# Changing a nanobody against a DUF2384 domain-containing protein

The target is a DUF2384 domain-containing protein from Pseudomonadota: MSDAEVYGLIVPRRTLAHRVANGQPLSKEESDKAIRVARIIAYAEVVFGEPERAWRWLRKAKRQFEGISPIEMLATETGARLVEELIAQIDDGIAA

The starting nanobody, numbered sequentially along its chain: EVQLVESGGGLVQAGGSLRLSCVASGITISDDYMAWYRQPPGNERDWVATILGDSAKYADSVKGRFTVSRDNAKNTLYLQMNSLEPEDTATYYCWDIDDNIWGQGTLVTVSS

Folding the sequences together gives this model.
Amino acid sequence: MSDAEVYGLIVPRRTLAHRVANGQPLSKEESDKAIRVARIIAYAEVVFGEPERAWRWLRKAKRQFEGISPIEMLATETGARLVEELIAQIDDGIAA
Amino acid sequence: EVQLVESGGGLVQAGGSLRLSCVASGITISDDYMAWYRQPPGNERDWVATILGDSAKYADSVKGRFTVSRDNAKNTLYLQMNSLEPEDTATYYCWDIDDNIWGQGTLVTVSS
């Protein structure tokens, strides 16, 4: 996952450019969002068994997300919760 | 409407063969993480096989006897079951793991 992909998920693109230009750290909200995004990606890696499989899944559009990929859904708090719920449902199906 | 429909189940004698089909509609399964599960009568659901791309994995109890495959042109997943045993008696389910969609199942009964 590239730095650009990570920062695009956590902060608006305009905000990121401004912080880079001024050498500013992430806000508390941006840091909390980064932690959530990282945990959900790590959870997918555990459930799917390896990073390549997890990222293939994260990048593929889902019908239940109206054609939006899980990685794109992570840009919002609500989208991140929905992705986490889907991963949990898949994890439960595998464990059964 | 999105659904997976299994077919090909039925009554077969021990040592026999069956081929199950899982036809998808409303979604394309050509590159999805897909699985077959089964539920024996009165028991919990058991994993049978998983396929992603060209790679398939099998439960030890079916390895060498069952083969999972797919036909992307027909949007269909298959389970070829050979050398069937009475313990293979179960309702067989197709699962699209990517979108978390289950089929309704097809019953396979293996008589001794």

All structures and binding effects described here are computed, not measured.

Round 1. The binder changes are Ile27 to Leu, Leu52 to Ile and Asp99 to Tyr. Ile27 grazes target Arg63, Leu52 rests on target Arg53 and Arg56, and Asp99 hydrogen-bonds to target Arg63 and Gln64. With these changes, predicted binding suffers. No reliable pose emerges to show why, and the starting design remains the current lead.

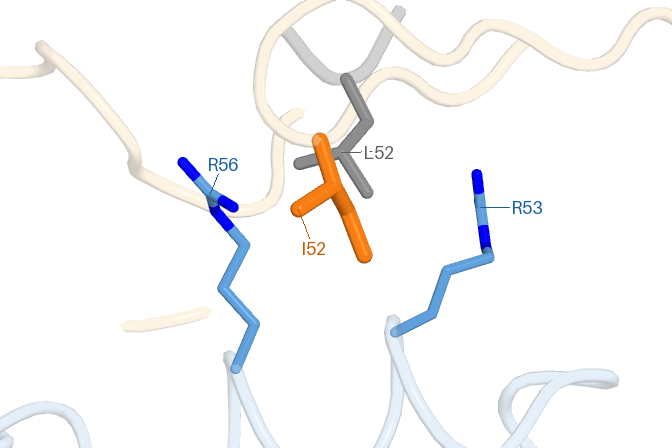
Binder Leu52 to Ile, with the old side chain gray, the new one orange, and target Arg53 and Arg56 blue. The close-ups each come from a single predicted structure, whose polar contacts are dashed; a bond that most other predictions lack is treated as absent in the text.

Round 2. Ile27 to Thr comes with Tyr33 to Lys. Ile27 brushes target Arg63, while Tyr33 lies against target Phe48 and hydrogen-bonds to target Arg53. Judged against the current lead, the variant's modelled hold is looser. Its pose is uncertain, but lysine may be a poor substitute for a ring beside phenylalanine and positively charged arginine.

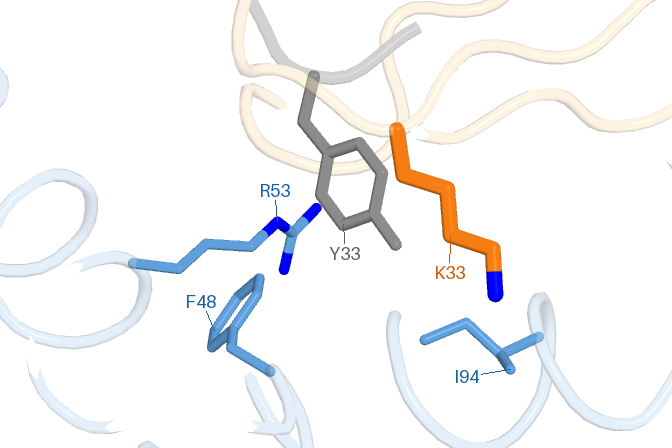
Binder Tyr33 to Lys, with target Phe48, Arg53 and Ile94.

Round 3. Gly26 to Glu, Asp32 to Tyr and Asp99 to Trp are combined. Gly26 skims target Arg63, Asp32 forms a salt bridge with target Lys60, and Asp99 bonds to target Arg63 and Gln64. Under these changes, predicted affinity moves sharply downward. No dependable pose results, though trading two aspartates for bulky rings plausibly suits this positive target loop poorly.

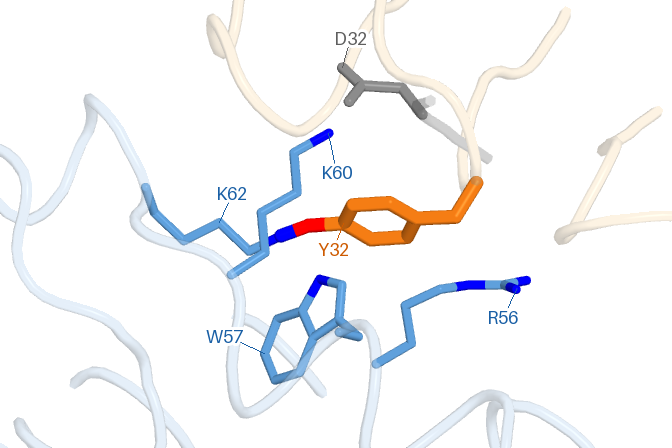
Binder Asp32 to Tyr, with target Arg56, Trp57, Lys60 and Lys62.

Round 4. Gly26 to Phe, Tyr33 to Asp and Asp99 to Trp replace residues that meet target Arg63, Phe48 with Arg53, and Arg63 with Gln64, respectively. The combination is predicted to disfavor complex formation. The variant cannot be placed reliably, so the cause stays open.

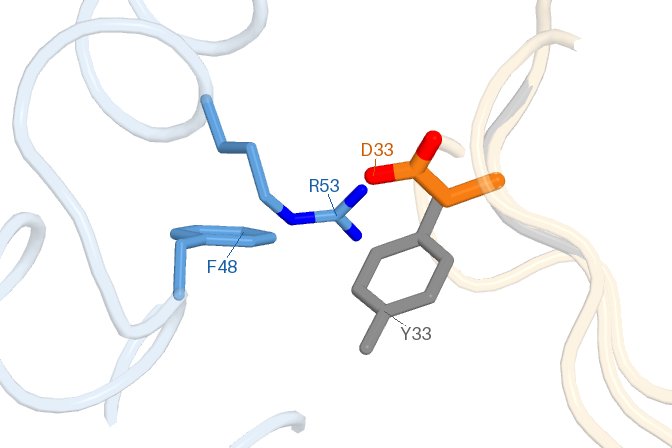
Binder Tyr33 to Asp, laid onto the earlier design's pose, with target Phe48 and Arg53.

Round 5. Tyr33 to Ser is paired with Asp98 to Ile. Tyr33 contacts target Phe48 and Arg53. Asp98 lies against target Trp57, makes a backbone hydrogen bond to it, and forms a salt bridge with target Lys60. Computed binding afterward is far worse than the current lead's. The pose is unresolved, but losing both a ring and a charge pair could account for this.

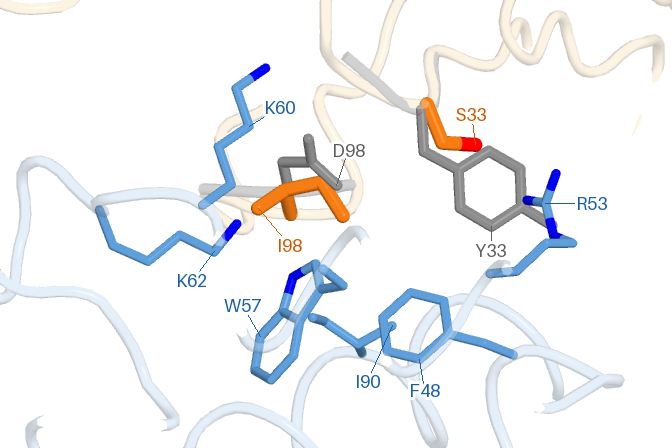
Binder Asp98 to Ile and Tyr33 to Ser, laid onto the earlier design's pose, with target Phe48, Arg53, Trp57, Lys60, Lys62 and Ile90.

Round 6. Asp98 to Ser alone replaces that partner of target Trp57 and Lys60. Expected binding suffers. Although no trustworthy pose emerges, this single change suggests that a hydroxyl cannot stand in for the carboxylate facing the lysine.

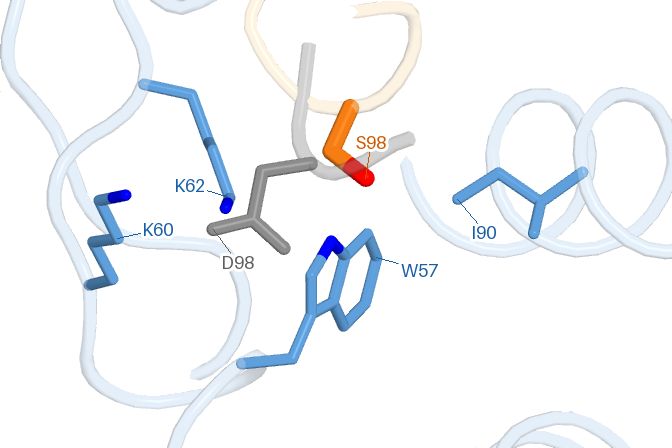
Binder Asp98 to Ser, with target Trp57, Lys60, Lys62 and Ile90.

Round 7. Leu52 to Tyr accompanies Asn100 to Asp. Leu52 touches target Arg53 and Arg56, and Asn100 hydrogen-bonds to target Gln89. Compared with the current lead, the predicted hold is looser. The pose is uncertain, and neither change can be blamed separately.

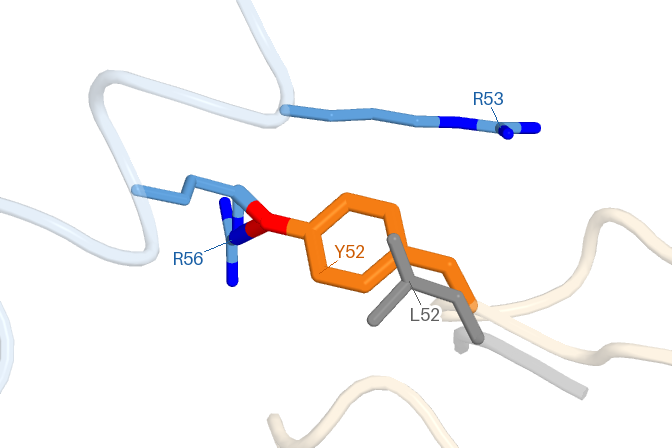
Binder Leu52 to Tyr, with target Arg53 and Arg56.

Round 8. The changes are Asp31 to Tyr, Tyr33 to Arg and Leu52 to Gln. The Asp31 backbone bonds to target Lys60, while Tyr33 and Leu52 together cover target Phe48, Arg53 and Arg56. Computed affinity moves steeply downward. There is no reliable pose, but an arginine placed near two target arginines may be repelled.

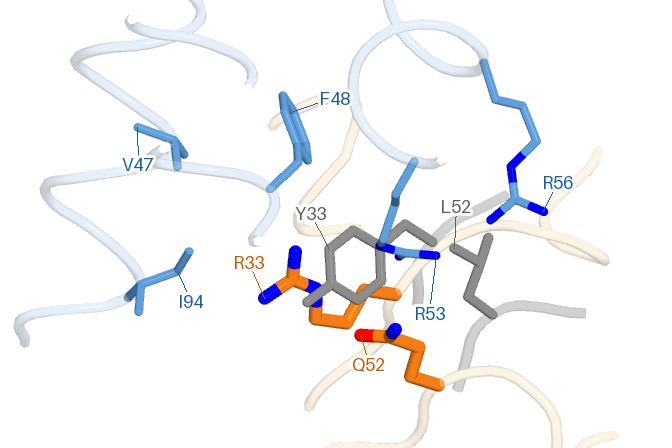
Binder Tyr33 to Arg and Leu52 to Gln, with target Val47, Phe48, Arg53, Arg56 and Ile94.

Round 9. Leu52 to Phe and Ser55 to Thr are made in the starting design. Leu52 leans on target Arg53 and Arg56, and Ser55 has no lasting contact. The pair is predicted to favor complex formation, giving a new current lead. Phe52 sits against target Arg53, Tyr33 gains contact with target Arg56 and a hydrogen bond to the Arg53 backbone, and the backbone of binder Ser30 bonds to target Lys60. The flat ring may seat this patch better, though Thr55 could contribute without touching the target.

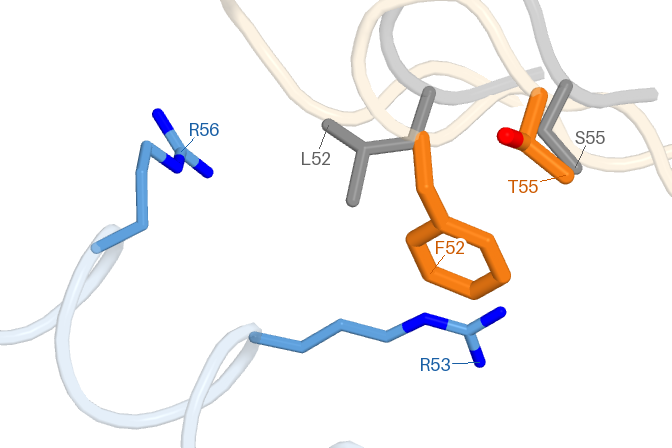
Binder Leu52 to Phe and Ser55 to Thr, with target Arg53 and Arg56.

Round 10. Asp54 to Gly removes a side chain with no consistent target contact. Predicted binding is essentially unaffected, and the change is not kept. Gly54 also stays clear of the target. The bond from binder Ser30 to target Lys60 disappears, suggesting it matters little.

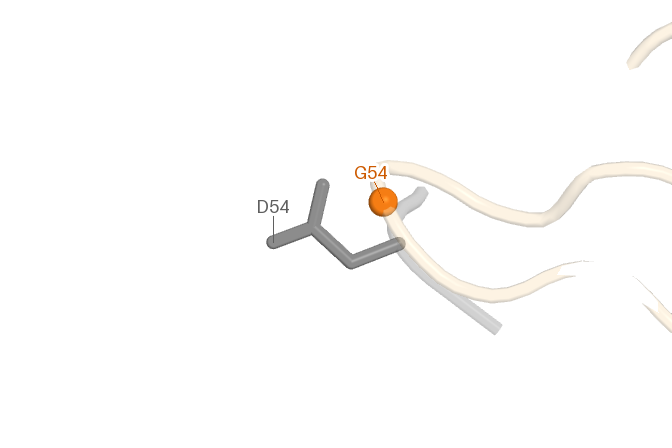
Binder Asp54 to Gly, with no target residue close enough to draw.

Round 11. Asp99 to Gln replaces a residue that touches target Lys62 and hydrogen-bonds to target Arg63 and Gln64. Judged against the current lead, the modelled hold is looser. Gln99 retains only the bond to the Arg63 backbone, and binder Asp98 loses its bond to target Trp57 and its packing against Lys62. A negative charge probably suits this basic loop better than a neutral amide.

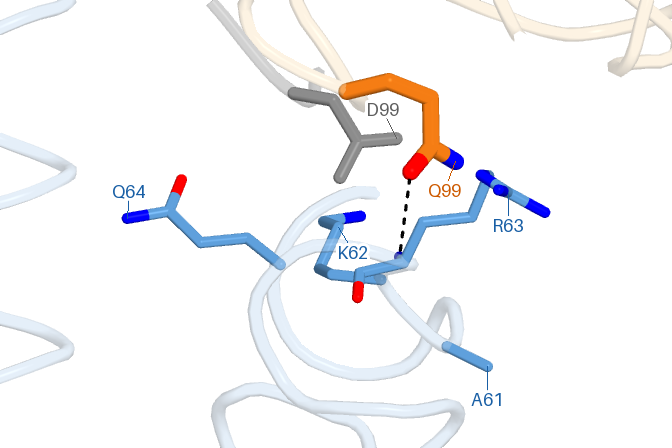
Binder Asp99 to Gln, with target Ala61, Lys62, Arg63 and Gln64.

Round 12. Ala56 to Ile enlarges a CDR2 residue that has no persistent target contact. Under this change, predicted affinity moves upward, and Ile56 joins the current lead. It makes no steady contact either, so the contacts do not explain the gain.

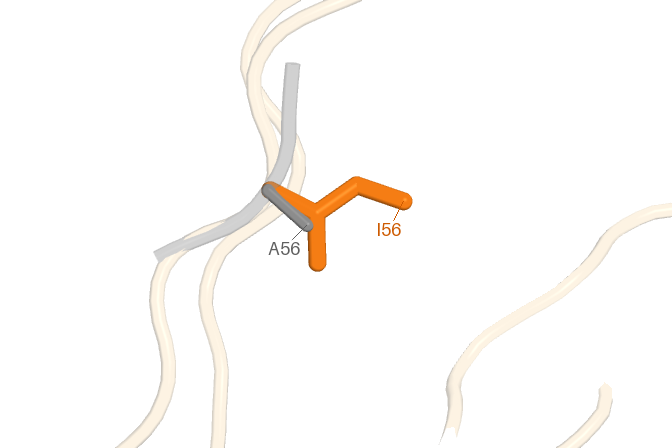
Binder Ala56 to Ile, with no target residue close enough to draw.

Round 13. Asp54 to Gly returns on the design carrying Ile56, where Asp54 still lacks a target partner. The change is expected to leave complex formation about the same. Gly54 finds no partner either, and the current lead stands.

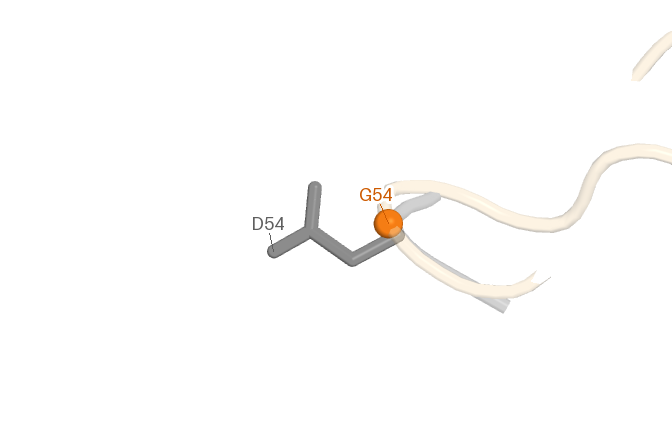
Binder Asp54 to Gly, with no target residue within drawing range.

Round 14. Asp98 to Glu lengthens a side chain that nestles against target Trp57 and Lys62 and pairs with target Lys60. Predicted binding afterward is far worse than the current lead's. Glu98 keeps the backbone bond to Trp57 but forms its salt bridges with target Arg56 and Lys62. Binder Ile27, Asp31 and Asp99 lose contacts with target Arg63, Lys60 and the Gln64 backbone, respectively. Since the charge is conserved, the extra length probably upsets a close fit.

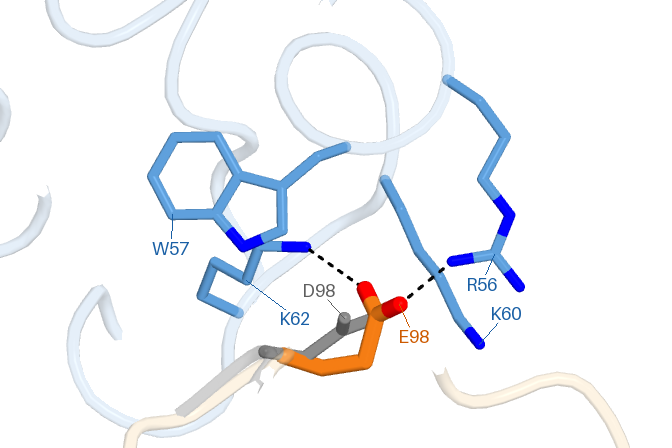
Binder Asp98 to Glu, with target Arg56, Trp57, Lys60 and Lys62.

Round 15. Phe52 to Ile swaps the ring resting on target Arg53 for a branched side chain. Computed binding suffers greatly. Ile52 still touches Arg53, but binder Asp98 no longer packs against target Trp57 or Lys62, and Asp99 also leaves Lys62. The ring may help set the angle at which CDR3 meets the target.

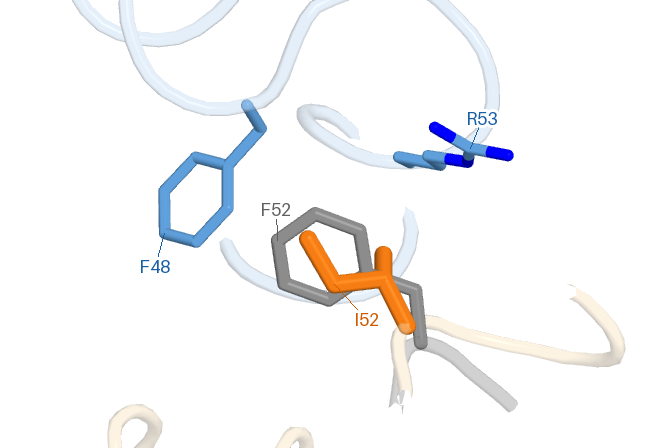
Binder Phe52 to Ile, with target Phe48 and Arg53.

Round 16. Asn100 to Leu replaces the amide that hydrogen-bonds to target Gln89. Against the current lead, the predicted hold is much looser. Leu100 settles against target Gln64 and Leu86, while binder Trp95 loses target Ile94 and binder Asp98 loses target Trp57. The new nonpolar contact seems to come at the cost of displacing the surrounding loop.

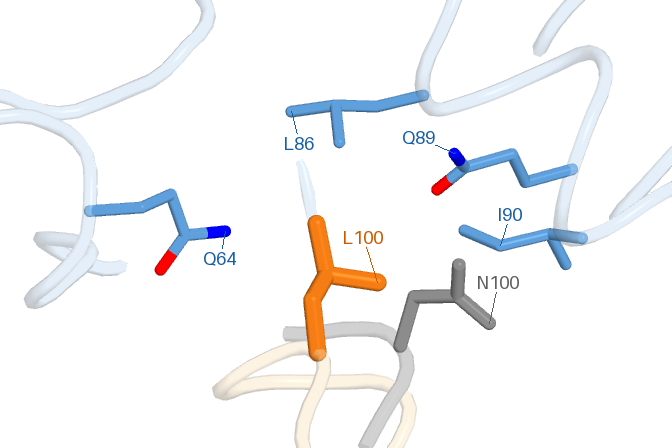
Binder Asn100 to Leu, with target Gln64, Leu86, Gln89 and Ile90.

Round 17. Thr28 to Asp, Asp54 to Gly and Asp99 to Glu arrive together. Of the old residues, only Asp99 steadily touches the target, along Lys62, Arg63 and Gln64. Predicted affinity moves upward, and all three changes enter the current lead. Glu99 keeps those contacts and adds a hydrogen bond to Gln64, binder Asn100 now packs against target Gln89, and Asp28 and Gly54 make no lasting contact. Longer reach with the same charge may help, but no change is isolated here.

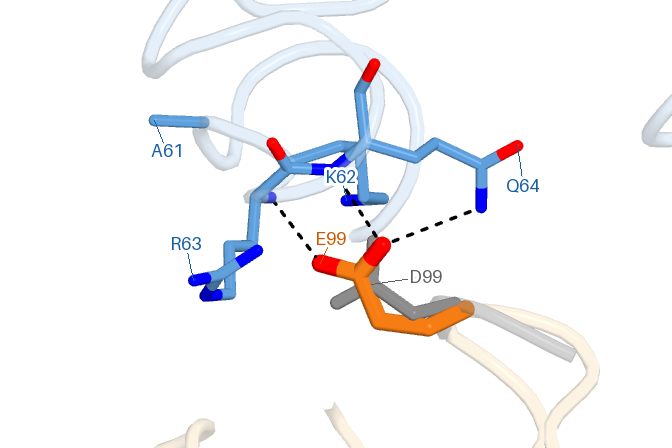
Binder Asp99 to Glu, with target Ala61, Lys62, Arg63 and Gln64.

Round 18. Tyr33 to Trp enlarges a residue that lies against target Phe48, Arg53 and Arg56 and bonds to the Arg53 backbone. The change is predicted to disfavor complex formation. Trp33 keeps Phe48 and Arg53 but loses Arg56 and the hydrogen bond. Binder Phe52 picks up target Arg56, and binder Asn100 shifts its packing from target Gln89 to Ile90. Tyrosine's hydroxyl and smaller ring probably fit this site better.

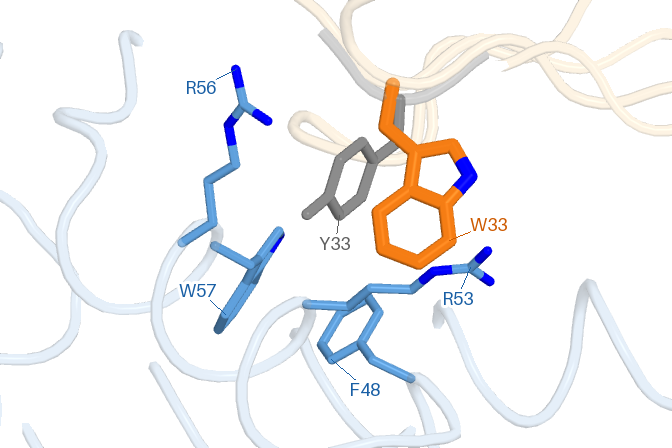
Binder Tyr33 to Trp, with target Phe48, Arg53, Arg56 and Trp57.

The best design overall comes from round 17 and is predicted to bind far better than the start, with a confidently modelled interface. It carries Thr28 to Asp, Leu52 to Phe, Asp54 to Gly, Ser55 to Thr, Ala56 to Ile and Asp99 to Glu.

Its sequence: EVQLVESGGGLVQAGGSLRLSCVASGIDISDDYMAWYRQPPGNERDWVATIFGGTIKYADSVKGRFTVSRDNAKNTLYLQMNSLEPEDTATYYCWDIDENIWGQGTLVTVSS

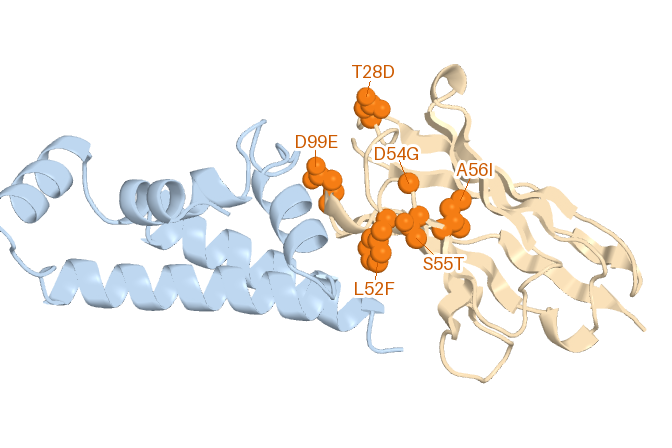
The whole final complex, with the target pale blue, the binder pale orange, and side chains that differ from the start as orange spheres.

The predictions favor acidic binder residues of the appropriate length along the target's basic loop from Lys60 to Gln64. Asp32 and Asp98 supply salt bridges, and position 98 prefers aspartate to both serine and glutamate. Position 99 accommodates either acid, with glutamate in the best design.

On the target's helices, they favor binder Tyr33 against Phe48, Arg53 and Arg56, binder Phe52 against Arg53, and the polar binder Asn100 against Gln89. Binder Trp95 and Ile97 cover the nonpolar patch around target Ile90, though neither is varied here. Binder Ile56 is favored without steady contact.

The predictions argue against removing the charge at binder position 98 or 99, lengthening Asp98, replacing Tyr33 even with a larger ring, or putting an aliphatic side chain in place of Phe52 or Asn100.